Scientist: The target is the phenylacetic acid degradation protein PaaD, from Pseudomonadota.

Target sequence: MLSGDKASAALGMELQNVGAGTATLSMLVRRDMVNGHNIAHGGMVFSLADTAFACACNSHNVVNVAQSCHINFTRPALLGDVLTAKAVEVTRGRRSGVYDVRVENQDGKLVALFRGQCANLNENIVET

Starting minibinder sequence: SNEEQQELIIQVFQIFVDWRNGKYESPEEVIEEWRKVLEEAEETLSDKQVRFIRNLINRFVQIIKLLSN

The two are predicted to dock like this:
Amino acid sequence: MLSGDKASAALGMELQNVGAGTATLSMLVRRDMVNGHNIAHGGMVFSLADTAFACACNSHNVVNVAQSCHINFTRPALLGDVLTAKAVEVTRGRRSGVYDVRVENQDGKLVALFRGQCANLNENIVET
Amino acid sequence: SNEEQQELIIQVFQIFVDWRNGKYESPEEVIEEWRKVLEEAEETLSDKQVRFIRNLINRFVQIIKLLSN
Repeated sequence: MLSGDKASAALGMELQNVGAGTATLSMLVRRDMVNGHNIAHGGMVFSLADTAFACACNSHNVVNVAQSCHINFTRPALLGDVLTAKAVEVTRGRRSGVYDVRVENQDGKLVALFRGQCANLNENIVET
Repeated sequence: SNEEQQELIIQVFQIFVDWRNGKYESPEEVIEEWRKVLEEAEETLSDKQVRFIRNLINRFVQIIKLLSN
């Protein structure tokens, strides 16, 4: 990864499922994502959870942007792990929604818990 | 069909995920990929289903413009 374009350095997140208020993404923890102890940088785990959250909250018919979020890292993600982030809607009101994202490794062990609140925007932009 | 719509919805979301992955050099590249999905929807789906996909794409376009500025 010395001088490639962004496509060659992509995080490798893969969408597995999306539904009304839900989304599931996966990501392989590669060598270029870990520190000297073979532990993935927290920002990589956060990016996976945040992307699952963004997909889930924007699965409805209104624009949603992140308003706030919180993440707890409960277990290190290790080189070679396949992480799965599952976002689910906890509640949705007229102006906002709350979503939980659980990030688990291939053994079903919890790596992170993420909660995000999105805010509805009342704007649609058409690009034709 | 509902299955055809779901496939295109998944493509819209996958394009957003690809943007988050760093696949695209510019917002214009991402928007062009979404335009291709919308064109396919217009040829294969009902008007109501097309409106749903168009609105979904518009929301993601708004998101990437906010994050790009």

All structures and effects on binding here are computational predictions, not measurements.

Could the binder mutation E25Y weaken the interaction with the target?

Colleague: Unlikely; it is predicted to stay similar. The binder's E25 sits in a loop and only grazes target K6, and tyrosine finds no lasting partner, so little changes at the interface. We keep the starting design.

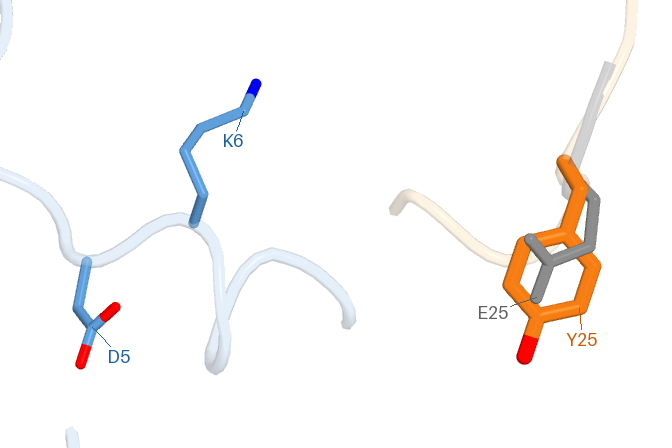
E25Y near target D5 and K6, with the old side chain in gray, the new one in orange and target residues in blue. These views use one predicted model apiece and draw its polar contacts as dashes; the description keeps to bonds found in a majority of the models.

Scientist: What does R59V do to binding?

Colleague: Nothing notable; predicted binding holds steady. In binder helix 3, R59 hydrogen-bonds to target N61 and the H60 backbone, and lies against N61, V62 and V63. Valine gives up those bonds but keeps the packing and adds target N58, while the backbone of binder L56 bonds to N61. The gains may offset the losses. R59 stays.

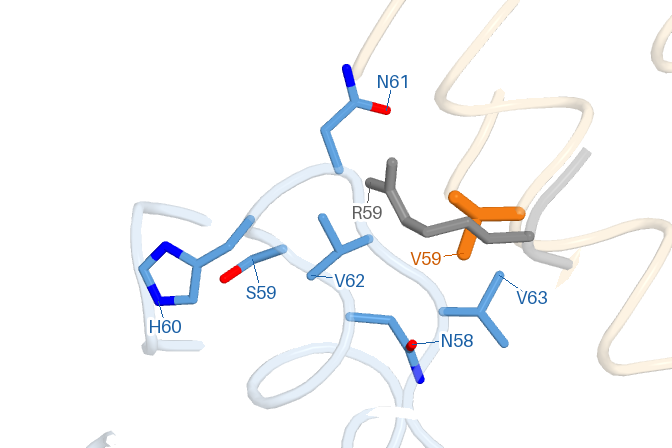
R59V beside the target stretch from N58 to V63.

Scientist: Is the N21G mutant worth pursuing for binding?

Colleague: Yes, it is predicted to bind far better. At the end of binder helix 1, N21 rests against target G12 and M13 and hydrogen-bonds to their backbones. Glycine drops these contacts but retains the backbone-to-backbone bond with target L11.

Meanwhile, binder F13 reaches target L15, binder Q14 bonds to the target M13 backbone, and binder V17 meets target T51. Removing the side chain plausibly lets the whole helix settle more snugly. This becomes the best design so far, and we build on it.

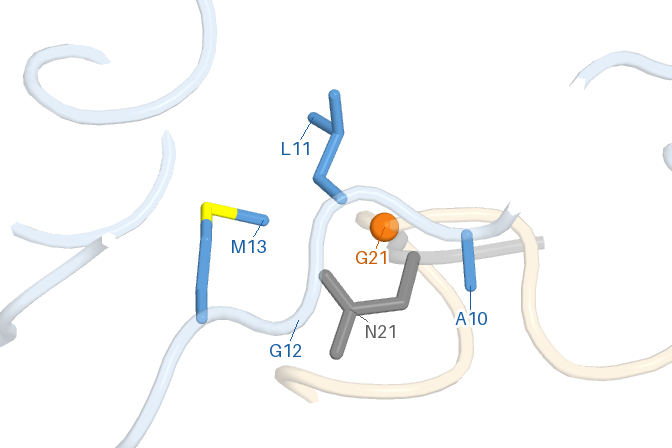
N21G with target A10, L11, G12 and M13.

Scientist: Could E25D weaken the interaction?

Colleague: Unlikely; the modelled interaction is about the same. Neither acidic side chain holds a contact with the target from this binder loop, which may be why length makes little difference. We keep E25.

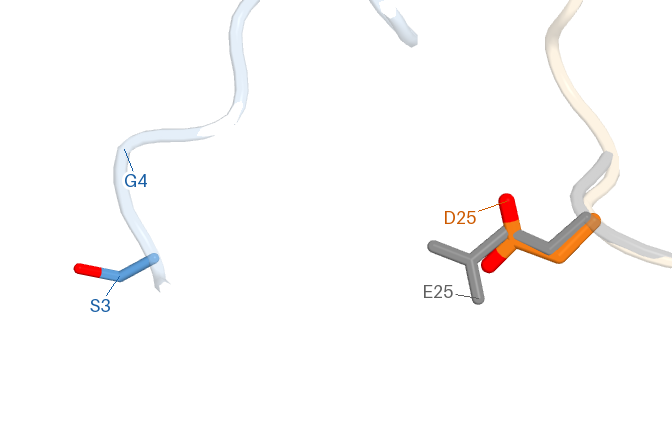
E25D near target S3 and G4.

Scientist: What does W19F do to binding?

Colleague: Binding is expected to stay level. Although position 19 belongs to binder helix 1, neither aromatic ring engages the target consistently. Binder R20 loses its hydrogen bond to target T51 at no apparent cost, suggesting that this bond is dispensable. W19 stays.

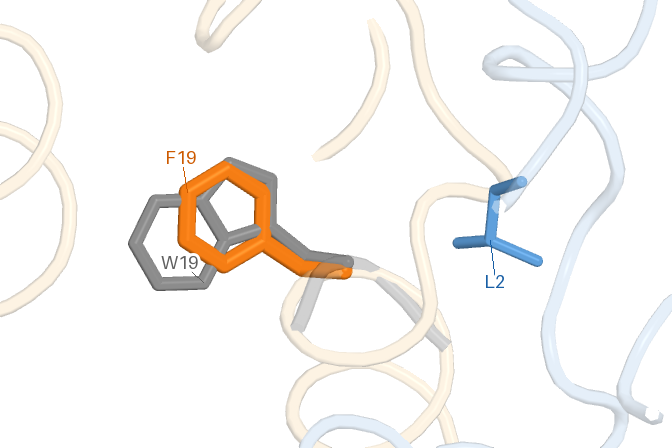
W19F with target L2.

Scientist: Is the mutant combining R20H and G21I worth pursuing?

Colleague: No, its predicted binding is far worse. Binder R20 forms a salt bridge with target D50, hydrogen-bonds to T51 and lies against T51 and A54. Histidine, shorter and usually uncharged, touches and hydrogen-bonds to D50 and T51 without a salt bridge. Binder I21 presses against target G12 and M13, and the backbone bond to L11 disappears. Either lost charge pairing or crowding could be responsible, and neither mutation is kept.

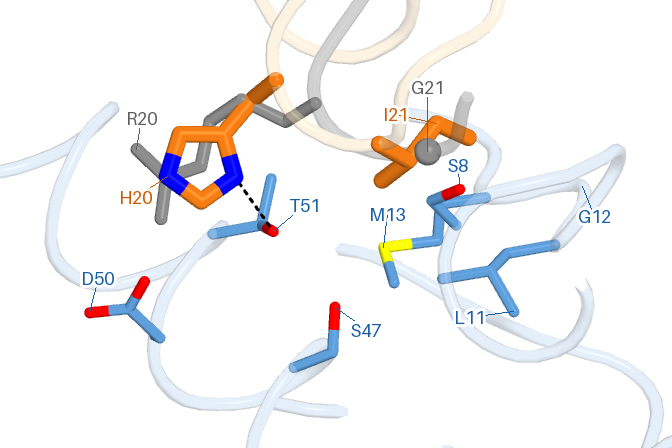
R20H and G21I among target L11, G12, M13, D50 and T51.

Scientist: Could I63F weaken the interaction?

Colleague: Yes, it is predicted to weaken it. I63, in binder helix 3, nestles against target N58 and V63. Phenylalanine keeps V63 but trades N58 for V65, and binder R20 loses its bond to target T51. Since that bond also vanishes harmlessly with W19F, a poor fit of the larger ring seems the likelier cause. I63 stays.

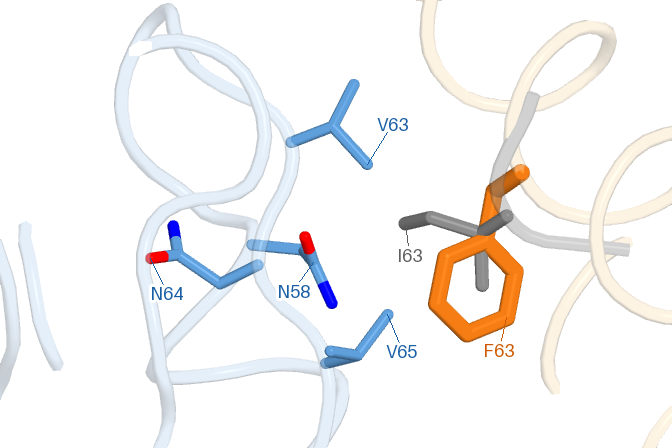
I63F beside target N58, V63, N64 and V65.

Scientist: What does G21M do to binding?

Colleague: It greatly weakens predicted binding. The binder's new methionine touches target M13, but the backbone bond to target L11 is lost, as it is with isoleucine. Here the mutation stands alone, so a change at 21 is enough to do the damage. Even asparagine, which keeps that bond, fares much worse than glycine, suggesting there is little room for a side chain. We keep G21.

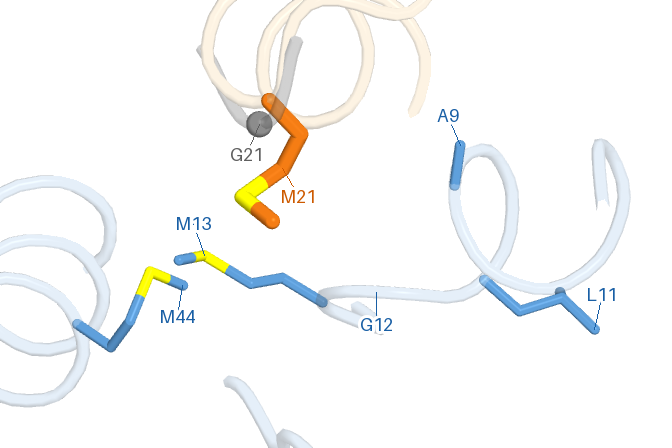
G21M with target A9, L11, G12, M13 and M44.

Scientist: Is Q14F worth pursuing for binding?

Colleague: No, it is expected to bind far worse. From binder helix 1, Q14 hydrogen-bonds to the backbone of target M13 and L15. An amide suits exposed backbone, whereas a phenyl ring cannot supply those bonds. That may be the problem, but the mutant has no reliably modelled position on the target, so its contacts are unknown. Q14 stays.

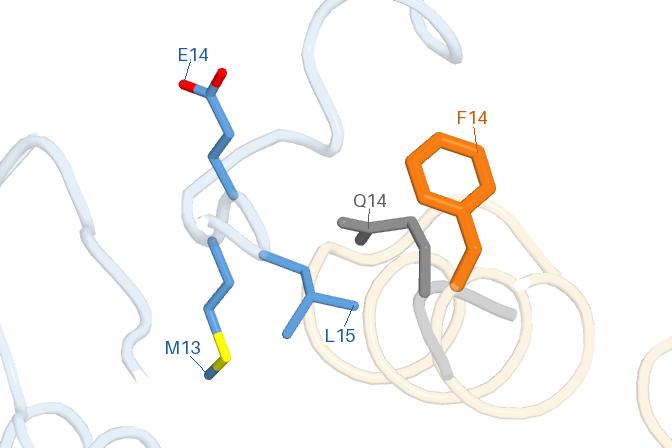
Q14F alongside target M13, E14 and L15.

Scientist: Could F13M together with L66E weaken the interaction?

Colleague: Yes, the prediction is weaker binding. F13, in binder helix 1, spreads its ring across target L15, V18, C55, N58 and S59, while methionine reaches only V18 and C55. In binder helix 3, L66 brushes target V65 and L121, and glutamate just skims V65. Losing the broad ring is a plausible cause, though a charge near hydrophobic residues could also contribute. Both mutations are set aside.

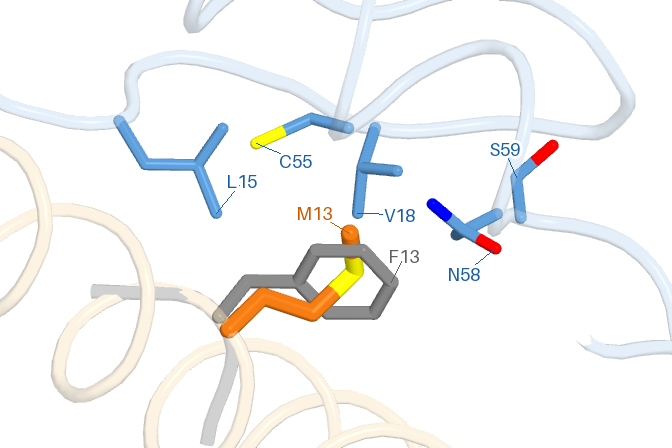
F13M among target L15, V18, C55, N58 and S59.

Scientist: What does L66I do to binding?

Colleague: Nothing notable in the prediction. The binder's leucine has only glancing contact with target V65 and L121, and isoleucine keeps a light touch on L121. This edge of the interface seems to accept either hydrophobic shape. L66 stays.

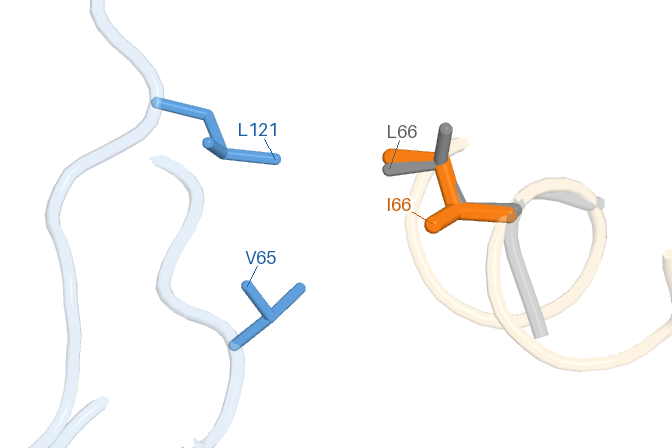
L66I near target V65 and L121.

Scientist: Is the mutant with V17L and F60S worth pursuing?

Colleague: No, computed binding is far worse. V17, in binder helix 1, fits against target M13, L25 and T51, and F60, in helix 3, leans on target N58. The mutant cannot be placed on the target with confidence, so there are no new contacts to explain the result. Leucine might overfill a small space, or serine might remove support that the ring provides. Neither is carried forward.

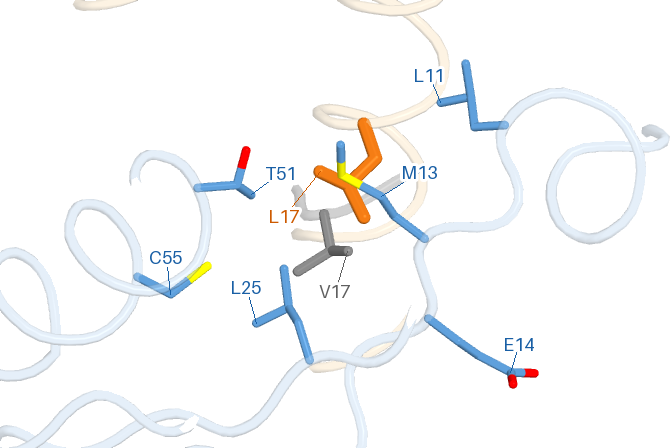
V17L with target residues including M13, L25 and T51.

Scientist: Could I10M with R20K weaken the interaction?

Colleague: Unlikely; the pair is predicted to strengthen it. In binder helix 1, I10 scarcely reaches target L15 and V18, whereas the longer, flexible methionine settles against target L15 and N17. Binder K20 preserves the salt bridge to target D50 and the packing against T51, though not the T51 hydrogen bond or the A54 contact. Binder L66 also sits more firmly on target L121.

Added packing with the charge pair intact may explain the gain, but neither mutation can be credited alone. Both join N21G in the best design so far.

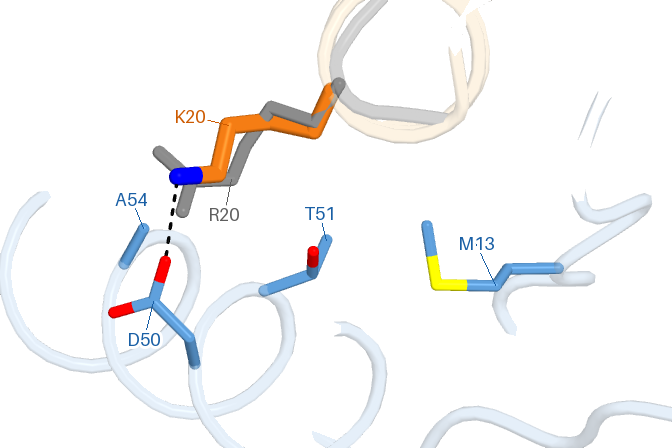
R20K with target M13, D50, T51 and A54.

Scientist: What do F13I and I63Y together do to binding?

Colleague: They weaken predicted binding. Binder I13 holds on to target L15 and V18 but loses C55, N58 and S59. Binder Y63 keeps target N58 and V63 and adds N64 and V65, while binder M10 slips off target N17. The result echoes the earlier mutants that remove the ring at 13 or add one at 63, so either change could be at fault. We retain F13 and I63.

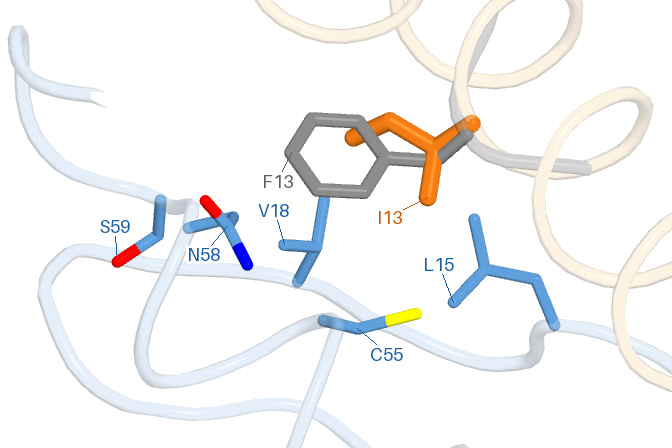
F13I among target L15, V18, C55, N58 and S59.

Scientist: Is the mutant pairing D47P with L66I worth pursuing?

Colleague: Not for binding, which is predicted to be about unchanged. Position 47, in binder helix 3, makes no persistent target contact as aspartate or proline. At binder position 66, isoleucine shifts the packing from target L121 to V65, apparently an even exchange of hydrophobic partners. Neither mutation is adopted.

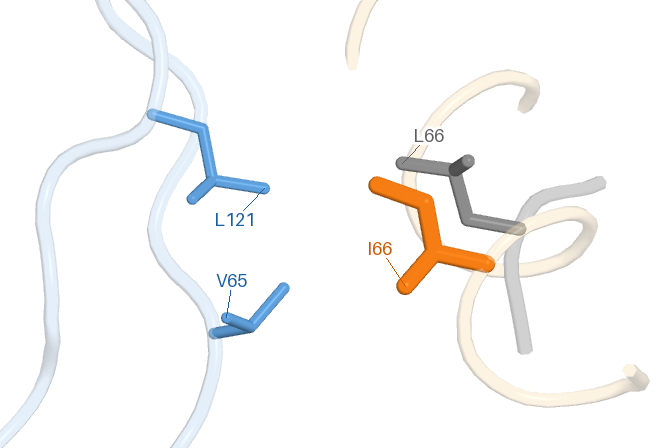
L66I with target V65 and L121.

Scientist: Could Q14N weaken the interaction?

Colleague: Yes, weaker binding is expected. Binder N14 touches target L15 but lacks glutamine's hydrogen bonds to the target M13 and L15 backbone, and binder L66 loses its packing against target L121. Asparagine carries the same amide on a chain shorter by one carbon, so this position appears to need reach as well as polarity. Q14 stays.

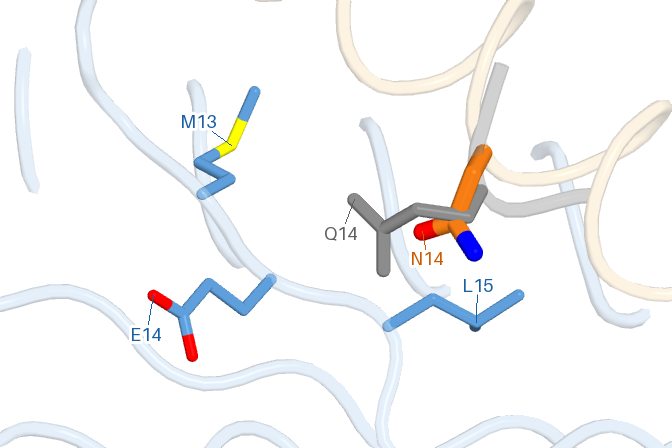
Q14N alongside target M13, E14 and L15.

Scientist: What do E25D and R35K do to binding?

Colleague: Nothing notable; modelled binding holds steady. In the binder loop, D25 forms a salt bridge with target K6 that E25 lacks. Position 35, in binder helix 2, has no stable target partner with either residue, and binder L66 loses its hold on target L121. A peripheral salt bridge may be worth little in water, or the changes may cancel. Neither mutation is kept.

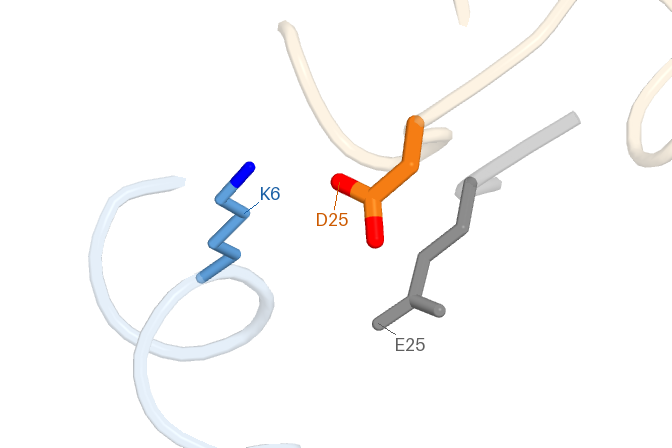
E25D with target K6.

Scientist: Which design is best overall?

Colleague: The one carrying I10M, R20K and N21G. It is predicted to bind far better than the starting design, and its interface is modelled with confidence.

Final sequence: SNEEQQELIMQVFQIFVDWKGGKYESPEEVIEEWRKVLEEAEETLSDKQVRFIRNLINRFVQIIKLLSN

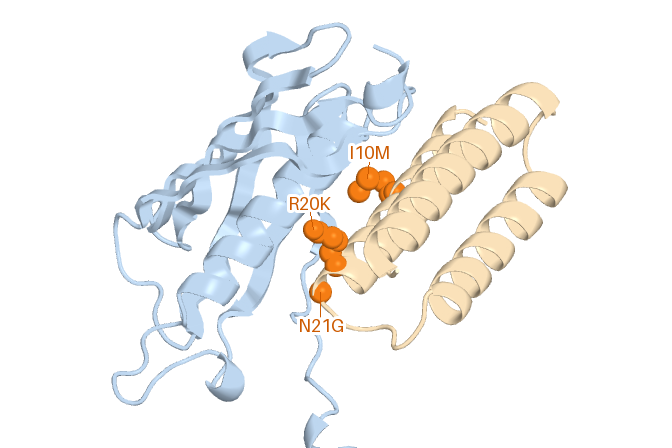
The final complex, with the target in pale blue, the binder in pale orange and the side chains that differ from the start as orange spheres.

Scientist: What does this target want from a binder?

Colleague: The predictions favor a closely seated helix 1, with glycine at binder position 21 and its backbone bonded to target L11. Along that helix, they favor a broad aromatic ring at 13 and a glutamine at 14 long enough to bond to the target backbone. Position 20 appears to suit a positive charge facing target D50, and lysine there does best alongside methionine at 10. Binder F16 and V17 add hydrophobic packing, although their individual importance is untested.

Helix 3 covers the area around target N58 and V63 through binder R59, F60, Q62 and I63. Here the predictions prefer isoleucine to an aromatic ring at 63, while accepting arginine or valine at 59 and leucine or isoleucine at 66. The mutations tried at binder positions 19, 25, 35 and 47 offer no predicted gain.

The clearest things to avoid are a bulky side chain at 21 and a shorter or nonpolar one at 14. Replacing F13, removing the charge at 20 and combining V17L with F60S also look unfavorable, though that evidence comes only from paired mutations.